The target is a bacterial restriction endonuclease: MTYTWEQRKFSDFTFPAGERNKDDLDLEPFAITNNQGFIAQSEAHDDFGYMKDVDRKMYIVVKPNSFAYNPARINVGSLGYYEGAENVIVSSLYEVFQTAEYVDDKFLKHWFKTKAFQDWIERLQEGSVRLYFYYDKLCECIMSMPSVEEQRKIGAYLDKIDNLITLHQRKLKSAKCR

The starting design is a 67-residue minibinder: NEARLRALREALKGVLRRLEAVWFRLDAVEARPPDAPGRERDLASLYREQEVLFARKWRLEEMIAEV

Predicted complex (target, then binder):
């Protein structure tokens, strides 16, 4: 095993994963937020009942261990990783993909938070008034990867750091609210 | 059929502009401090508007395809 990180192109290790809900399955609809990732629309109070009246065939199916993002909002962090046990649905506004076995998803989730990824978005995004970063542009990205074993260690470490930051933020918020 | 397609495409452009406006407003609300008053209510309202506009967009695209 070497410590050399190898360059890998996203087209080599990501695969489109969203399929239209053509069978009109009664799956739970989710949204992807930039600070909470996947959030069930059933947890929304109030008027999300409007979603109950729409044809679920317009949604796409998201399997466990999928990434999804809004191409119009990924530059501000609208990308999530779905780890639930059951298939769910999201609007077709989102791009959905999965990864190869030699990629640790927690490692990749954290890479999406880096300046390196932000630089790729800024270089490749397209549009006029609103800029978009579609999946074909994600496929052009290149990143450095260690072995999958090292990816797992790094991903787990970074998850621990995020958990500690989240707990600290909750303590500060609770102290303010009393 | 030409006039109908033109009208549907104009309506679709309007919905797409509304979606872009919603995304701009989402960006602004999410830039507020996590404890800013009304932040979560405003986010919920904007995500609801996004879904309403998505349903309208999908319906217009269907109607265009049927012409």
């Amino acid at each position: 095993m070497t410590y050399t990180w190898e360059q890998r192109k996203f087209s080599d290790f990501t695969f489109p994963a969203g399929e239209r809900n053509k069978d009109d399955l009664d799956l739970e609809p989710f949204a992807i937020t930039n600070n909470q990732g996947f959030i069930a629309q059933s947890e929304a109070h109030d008027d999300f009942g409007y979603m109950k009246d729409v044809d679920r065939k317009m949604y796409i199916v998201v399997k466990p261990n999928s990434f999804a993002y809004n191409p119009a909002r990924i530059n501000v962090g609208s990308l999530g990783y779905y780890e639930g046990a059951e298939n769910v649905i999201v609007s077709s506004l989102y791009e959905v993909f999965q990864t190869a076995e030699y990629v640790d998803d927690k490692f990749l989730k954290h890479w999406f938070k880096t300046k390196a990824f932000q630089d790729w978005i800024e270089r490749l995004q397209e549009g006029s008034v609103r800029l978009y970063f579609y999946y074909d542009k994600l496929c052009e990205c290149i990143m450095s990867m260690p072995s999958v074993e090292e990816q797992r260690k790094i991903g787990a470490y970074l998850d621990k750091i995020d958990n500690l930051i989240t707990l600290h933020q909750r303590k500060l918020k609770s102290a303010k609210c009393r | 059929n030409e006039a109908r397609l033109r009208a549907l495409r104009e309506a679709l452009k309007g919905v797409l502009r509304r979606l872009e406006a919603v995304w701009f407003r989402l960006d602004a609300v999410e830039a507020r401090p996590p404890d800013a008053p009304g932040r979560e209510r405003d986010l919920a309202s904007l995500y609801r508007e996004q879904e309403v506009l998505f349903a309208r967009k999908w319906r217009l695209e269907e109607m265009i395809a049927e012409v």

The binder lays two helices across a site built largely from loops. Helix 1 faces the target's positively charged R73 and R130, along with N34 and Y132. Helix 2 meets a more mixed surface that includes the target's T33, D47, Y50, M58, S92 and L93.

All structures and binding changes here are computed predictions, not measurements. Each step edits the baseline, meaning the best design so far.

## Step 1: L26A

With L26A in place, the binder is predicted to fall far below the baseline. L26, on helix 1, rests against the target's R73, and the alanine variant cannot be placed reliably on the target. Alanine is probably too short to support the arginine side chain, and leucine stays.

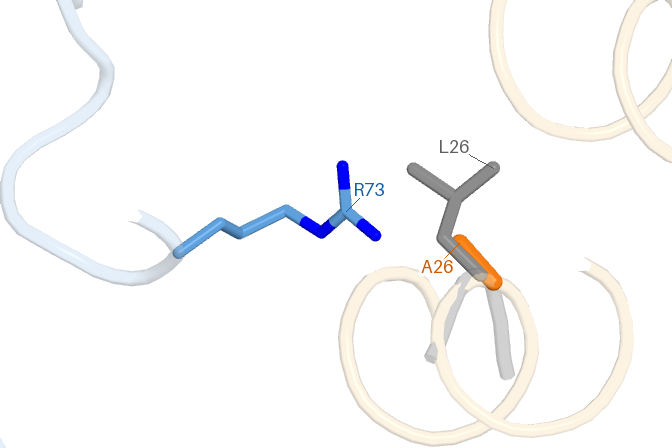
L26A laid onto the baseline pose, with the old side chain gray, the new one orange and the target's R73 blue. The close-ups each come from a single predicted structure, whose polar contacts are dashed; the text counts only contacts that most of the models share.

## Step 2: E20Q

All told, the E20Q variant is expected to bind more weakly. On helix 1, glutamine keeps glutamate's contact with the target's R130 but loses its hydrogen bond to Y132. Contacts shift elsewhere too, and the salt bridge from binder R48 to target D47 disappears. A negative charge may suit this basic neighborhood better than a neutral amide, so E20 is retained.

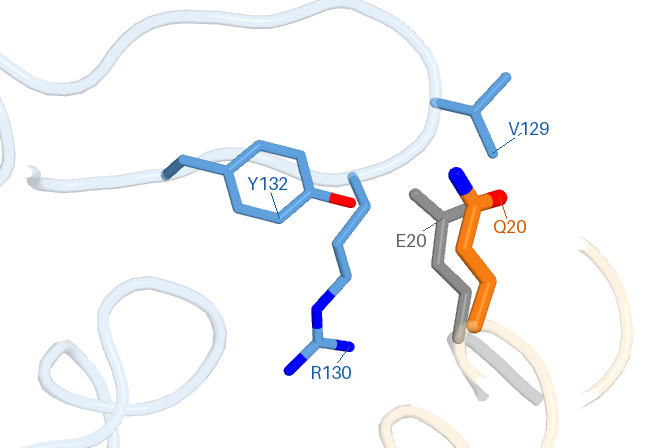
E20Q beside the target's V129, R130 and Y132.

## Step 3: A44K, F54Y, E62Q

Here the binder carries A44K, F54Y and E62Q, all on helix 2, and is predicted to outperform the baseline. Binder A44 has no lasting contact, whereas the longer lysine reaches the target's A44 and H45. Binder Y54 keeps phenylalanine's contacts with target S92 and L93 but gives up M58 and S91. Position 62 engages nothing steadily in either form.

Lysine's reach is a plausible cause, but these edits are not tested separately. All three enter the baseline.

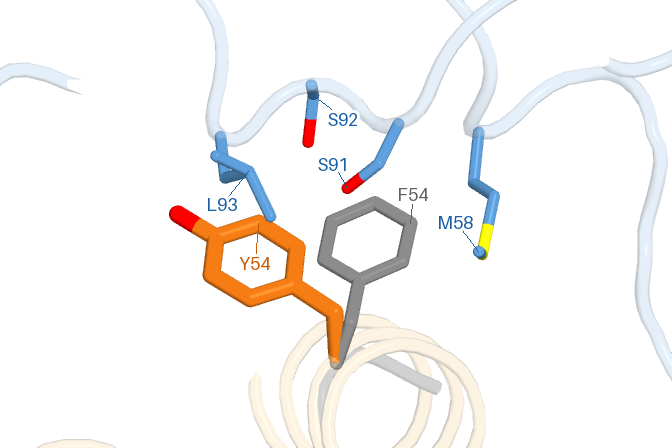
F54Y beside the target's M58, S91, S92 and L93.

## Step 4: F24Y, E30S, R41M

With F24Y, E30S and R41M in place, modelled binding drops sharply. In the baseline, F24 lies against the target's V129 and R130, while binder E30 hydrogen-bonds to target N34 and forms a salt bridge with R73. Binder R41 has no steady partner.

The variant has no dependable placement and is discarded. Serine lacks glutamate's charge and reach, which could explain this, though the other edits may contribute.

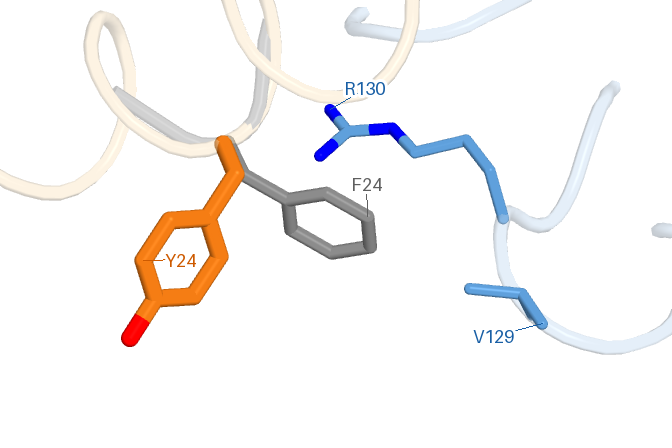
F24Y laid onto the baseline pose, near the target's V129 and R130.

## Step 5: W23E, E30D, K44F

Taken together, W23E, E30D and K44F are predicted to weaken binding greatly. They remove the helix 1 ring that meets the target's A72, R73 and Y132, shorten the acid that reaches its N34 and R73, and replace the lysine beside its A44 and H45. No convincing complex emerges to tell these effects apart, and the baseline stands.

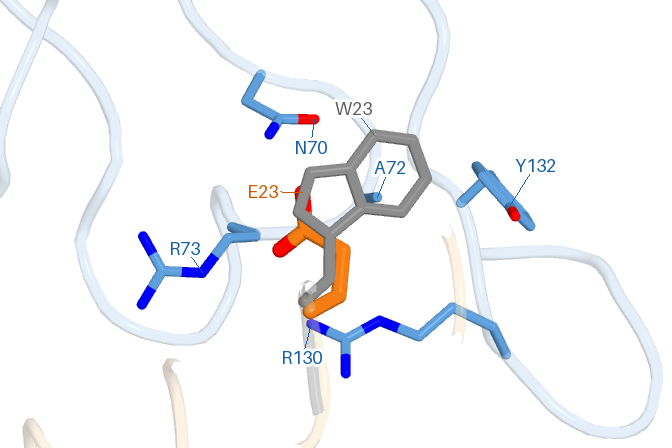
W23E laid onto the baseline pose, near the target's A72, R73 and Y132.

## Step 6: W23T

Next is the binder carrying W23T alone, which is expected to trail the baseline badly. Its position on the target becomes uncertain. A small, branched threonine presumably cannot span the target's A72, R73 and Y132 as the broad indole ring does. W23 stays.

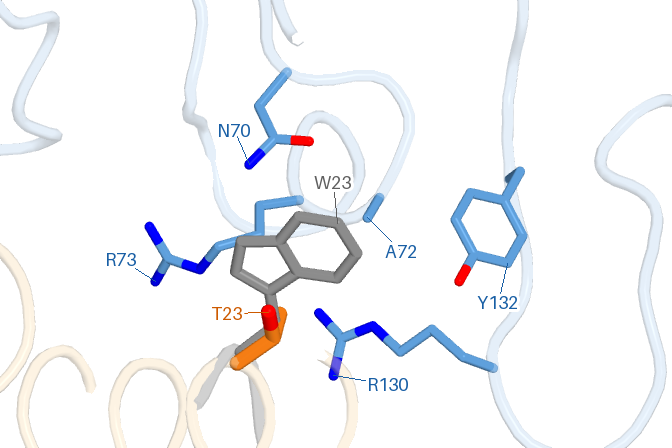
W23T laid onto the baseline pose, near the target's A72, R73 and Y132.

## Step 7: L26Y, Y47V, R48K

With L26Y, Y47V and R48K in place, predicted binding is far weaker. In the baseline, L26 touches target R73, Y47 touches target T33, and R48 lies against target H45 and pairs with the charge of D47. Lysine preserves the positive charge, but valine removes a ring and tyrosine adds polar bulk. Without a trustworthy model of the complex, the cause stays open, and none of the edits is kept.

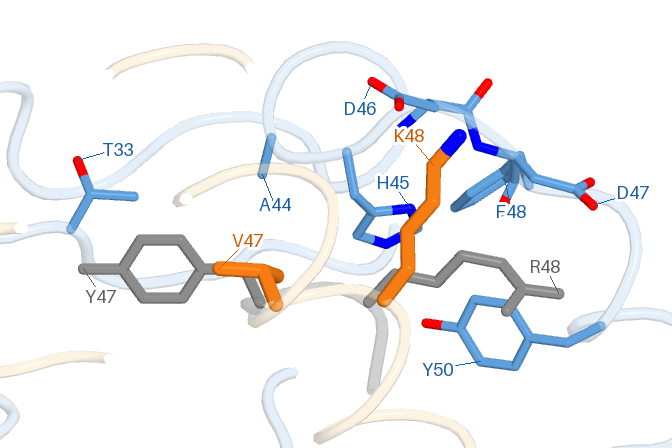
Y47V and R48K laid onto the baseline pose, near the target's T33, H45 and D47.

## Step 8: Y47T

Overall, the Y47T variant is computed to bind much more weakly. Tyrosine extends from helix 2 to the target's T33, whereas threonine only grazes its H45. Both carry a hydroxyl, so the ring's reach and surface seem to be what matter. Y47 remains.

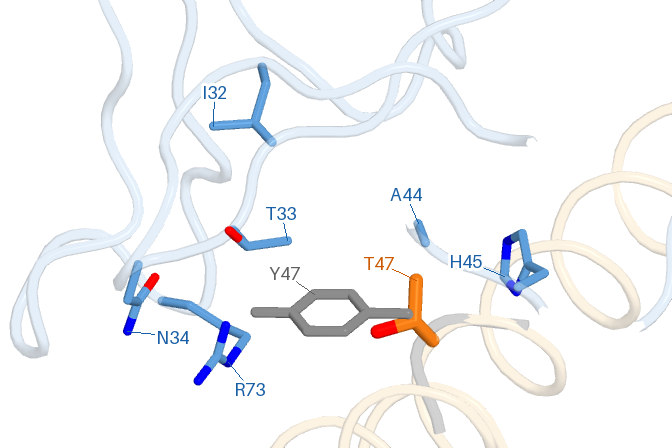
Y47T beside the target's T33, N34 and H45.

## Step 9: E40Q, Y47R, R48Y

This binder carries E40Q, Y47R and R48Y, and is predicted to underperform the baseline by a wide margin. Binder E40 has no stable contact, but the other edits replace the ring at target T33 and the charge paired with target D47. Either loss could matter, and the variant finds no clear binding position. It is set aside.

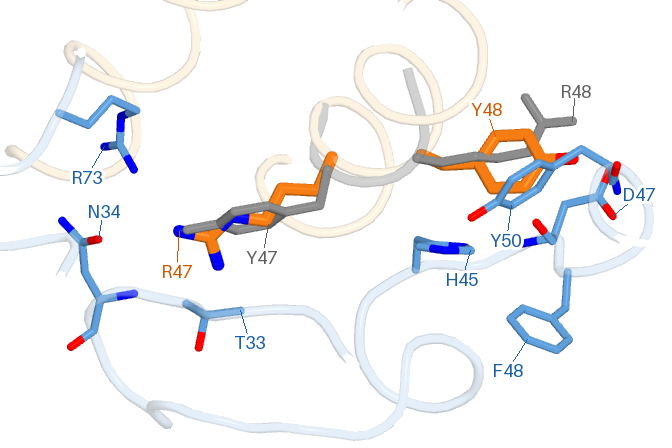
Y47R and R48Y laid onto the baseline pose, near the target's T33, H45 and D47.

## Step 10: L26F

With L26F in place, the binder is predicted to roughly match the baseline. Phenylalanine meets the target's R73 as leucine does, consistent with a need for nonpolar bulk here. Binder W23 and Q50 gain hydrogen bonds to target R130 and N70, respectively, while the losses include binder D27's salt bridge to target R73. These changes may cancel, and the baseline keeps leucine.

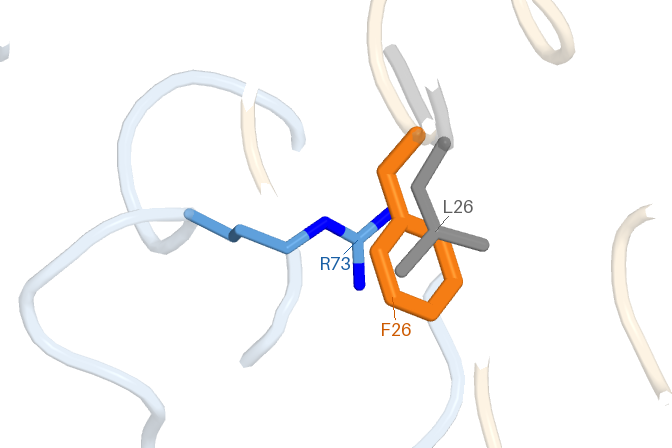
L26F beside the target's R73.

## Step 11: E30D, K44M, W58F

All told, the variant with E30D, K44M and W58F is expected to bind less well. Binder D30 and M44 retain their predecessors' contacts, and F58 stays against target M58 while trading D55 for R20. Elsewhere, binder R48 loses target H45, and binder E51 loses its hydrogen bond and packing with target Q41. The cost may lie in these indirect losses, but no single edit can be blamed. None is carried forward.

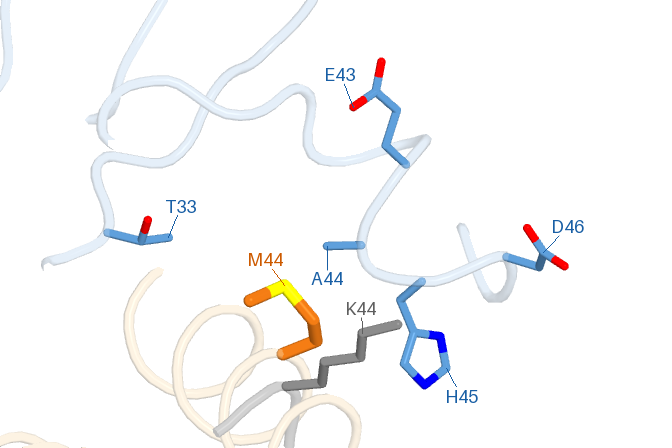
K44M beside the target's A44, H45 and D46.

## Step 12: E51A

Here the binder carries E51A, which lowers its predicted affinity. E51, on helix 2, hydrogen-bonds to the target's Q41 and lies against Q41 and Y50, while alanine hardly reaches Q41. New contacts elsewhere, such as binder L19 with target L93, apparently do not compensate. E51 stays.

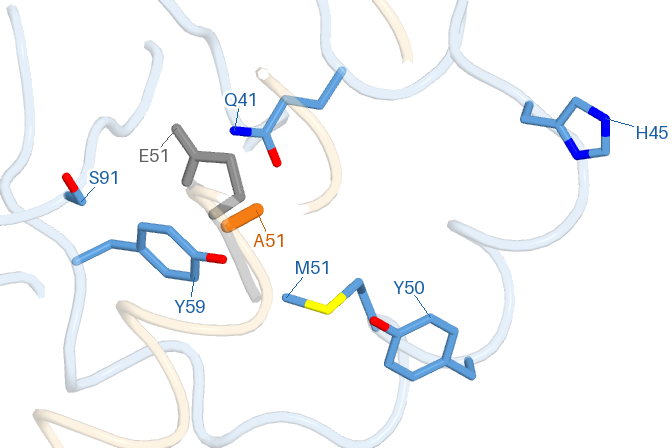
E51A beside the target's Q41, Y50 and Y59.

## Step 13: W23N, K44M, Y54M

With W23N, K44M and Y54M in place, computed binding falls far short of the baseline. The binder loses the ring facing target A72, R73 and Y132, the lysine at target A44 and H45, and the ring facing target S92 and L93. Lost aromatic surface is a reasonable guess at the cause, but the variant's placement is too uncertain to confirm it. The baseline is unchanged.

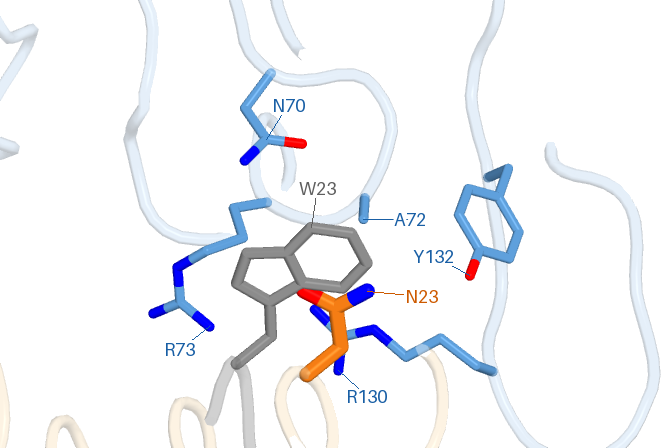
W23N beside the target's A72, R73 and Y132.

## Step 14: W23F

On balance, the W23F variant is predicted to bind more weakly. Phenylalanine holds on to the target's A72 and R73 but no longer reaches Y132. The penalty is milder than with threonine, suggesting that a smaller ring does part of tryptophan's job. W23 is kept.

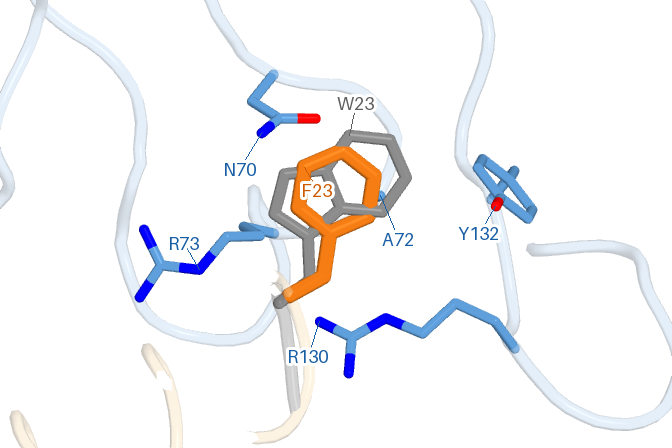
W23F beside the target's A72, R73 and Y132.

## Step 15: W58N

Now the binder carries W58N, and is expected to outbind the baseline. On helix 2, tryptophan touches the target's D55 and M58. Asparagine keeps M58 and adds a hydrogen bond to target S92.

The rest of the helix adjusts. Binder K44 and R48 reach target D46, and binder Y47 hydrogen-bonds to the backbone of target N34. Meanwhile, binder R48 loses its salt bridge to target D47, and binder A55 leaves target M58. A compact polar residue may let the helix settle more favorably. W58N joins the baseline.

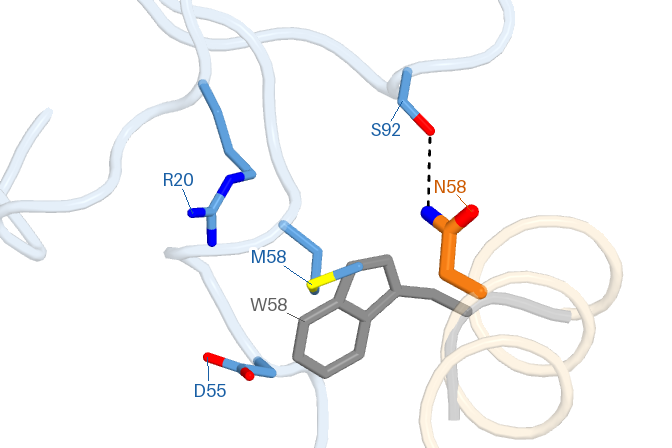
W58N beside the target's D55, M58 and S92.

## Step 16: W23M, D35W, N58I

With W23M, D35W and N58I in place, the binder is predicted to bind far less well. Methionine removes the ring at target A72, R73 and Y132, and isoleucine's side chain cannot hydrogen-bond to target S92. D35, in the binder's loop, has no steady contact to lose. The variant has no reliable bound arrangement, so the causes cannot be separated, and it is dropped.

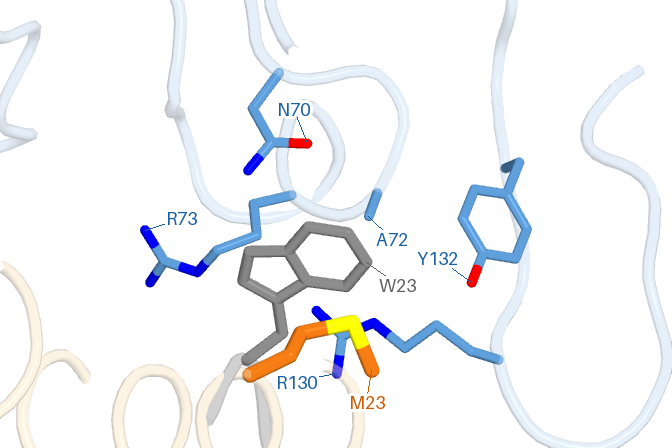
W23M laid onto the baseline pose, near the target's A72, R73 and Y132.

## What the predictions favor

The best design carries A44K, F54Y, W58N and E62Q, and is predicted to bind far better than the starting design: NEARLRALREALKGVLRRLEAVWFRLDAVEARPPDAPGRERDLKSLYREQEVLYARKNRLEQMIAEV

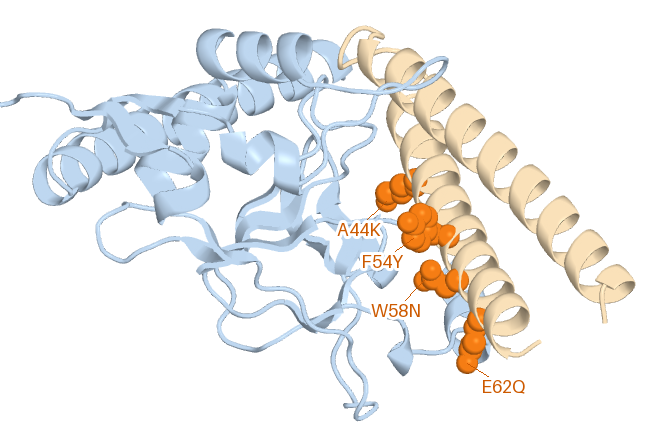
The final complex, with the target pale blue, the binder pale orange and the side chains that differ from the start as orange spheres.

On binder helix 1, the predictions favor bulky side chains and acids around the target's R73 and R130. Position 23 does best with tryptophan, and position 26 accepts leucine or phenylalanine. Binder E20 hydrogen-bonds to target Y132. Binder F24 adds packing and D27 and E30 supply salt bridges, although none of these three is tested alone.

On helix 2, they favor tyrosine at 47 to reach target T33 and N34, glutamate at 51 to hydrogen-bond with target Q41 and Y59, and a small, polar asparagine at 58 for target S92. Long, basic K44 and R48 meet the target loop around H45 and D46, while binder Y54 covers target S92 and L93, though their individual contributions are unresolved.

The changes to avoid are small side chains at binder positions 23, 26 and 47, which bring large predicted losses, and removal of the acids at 20 and 51.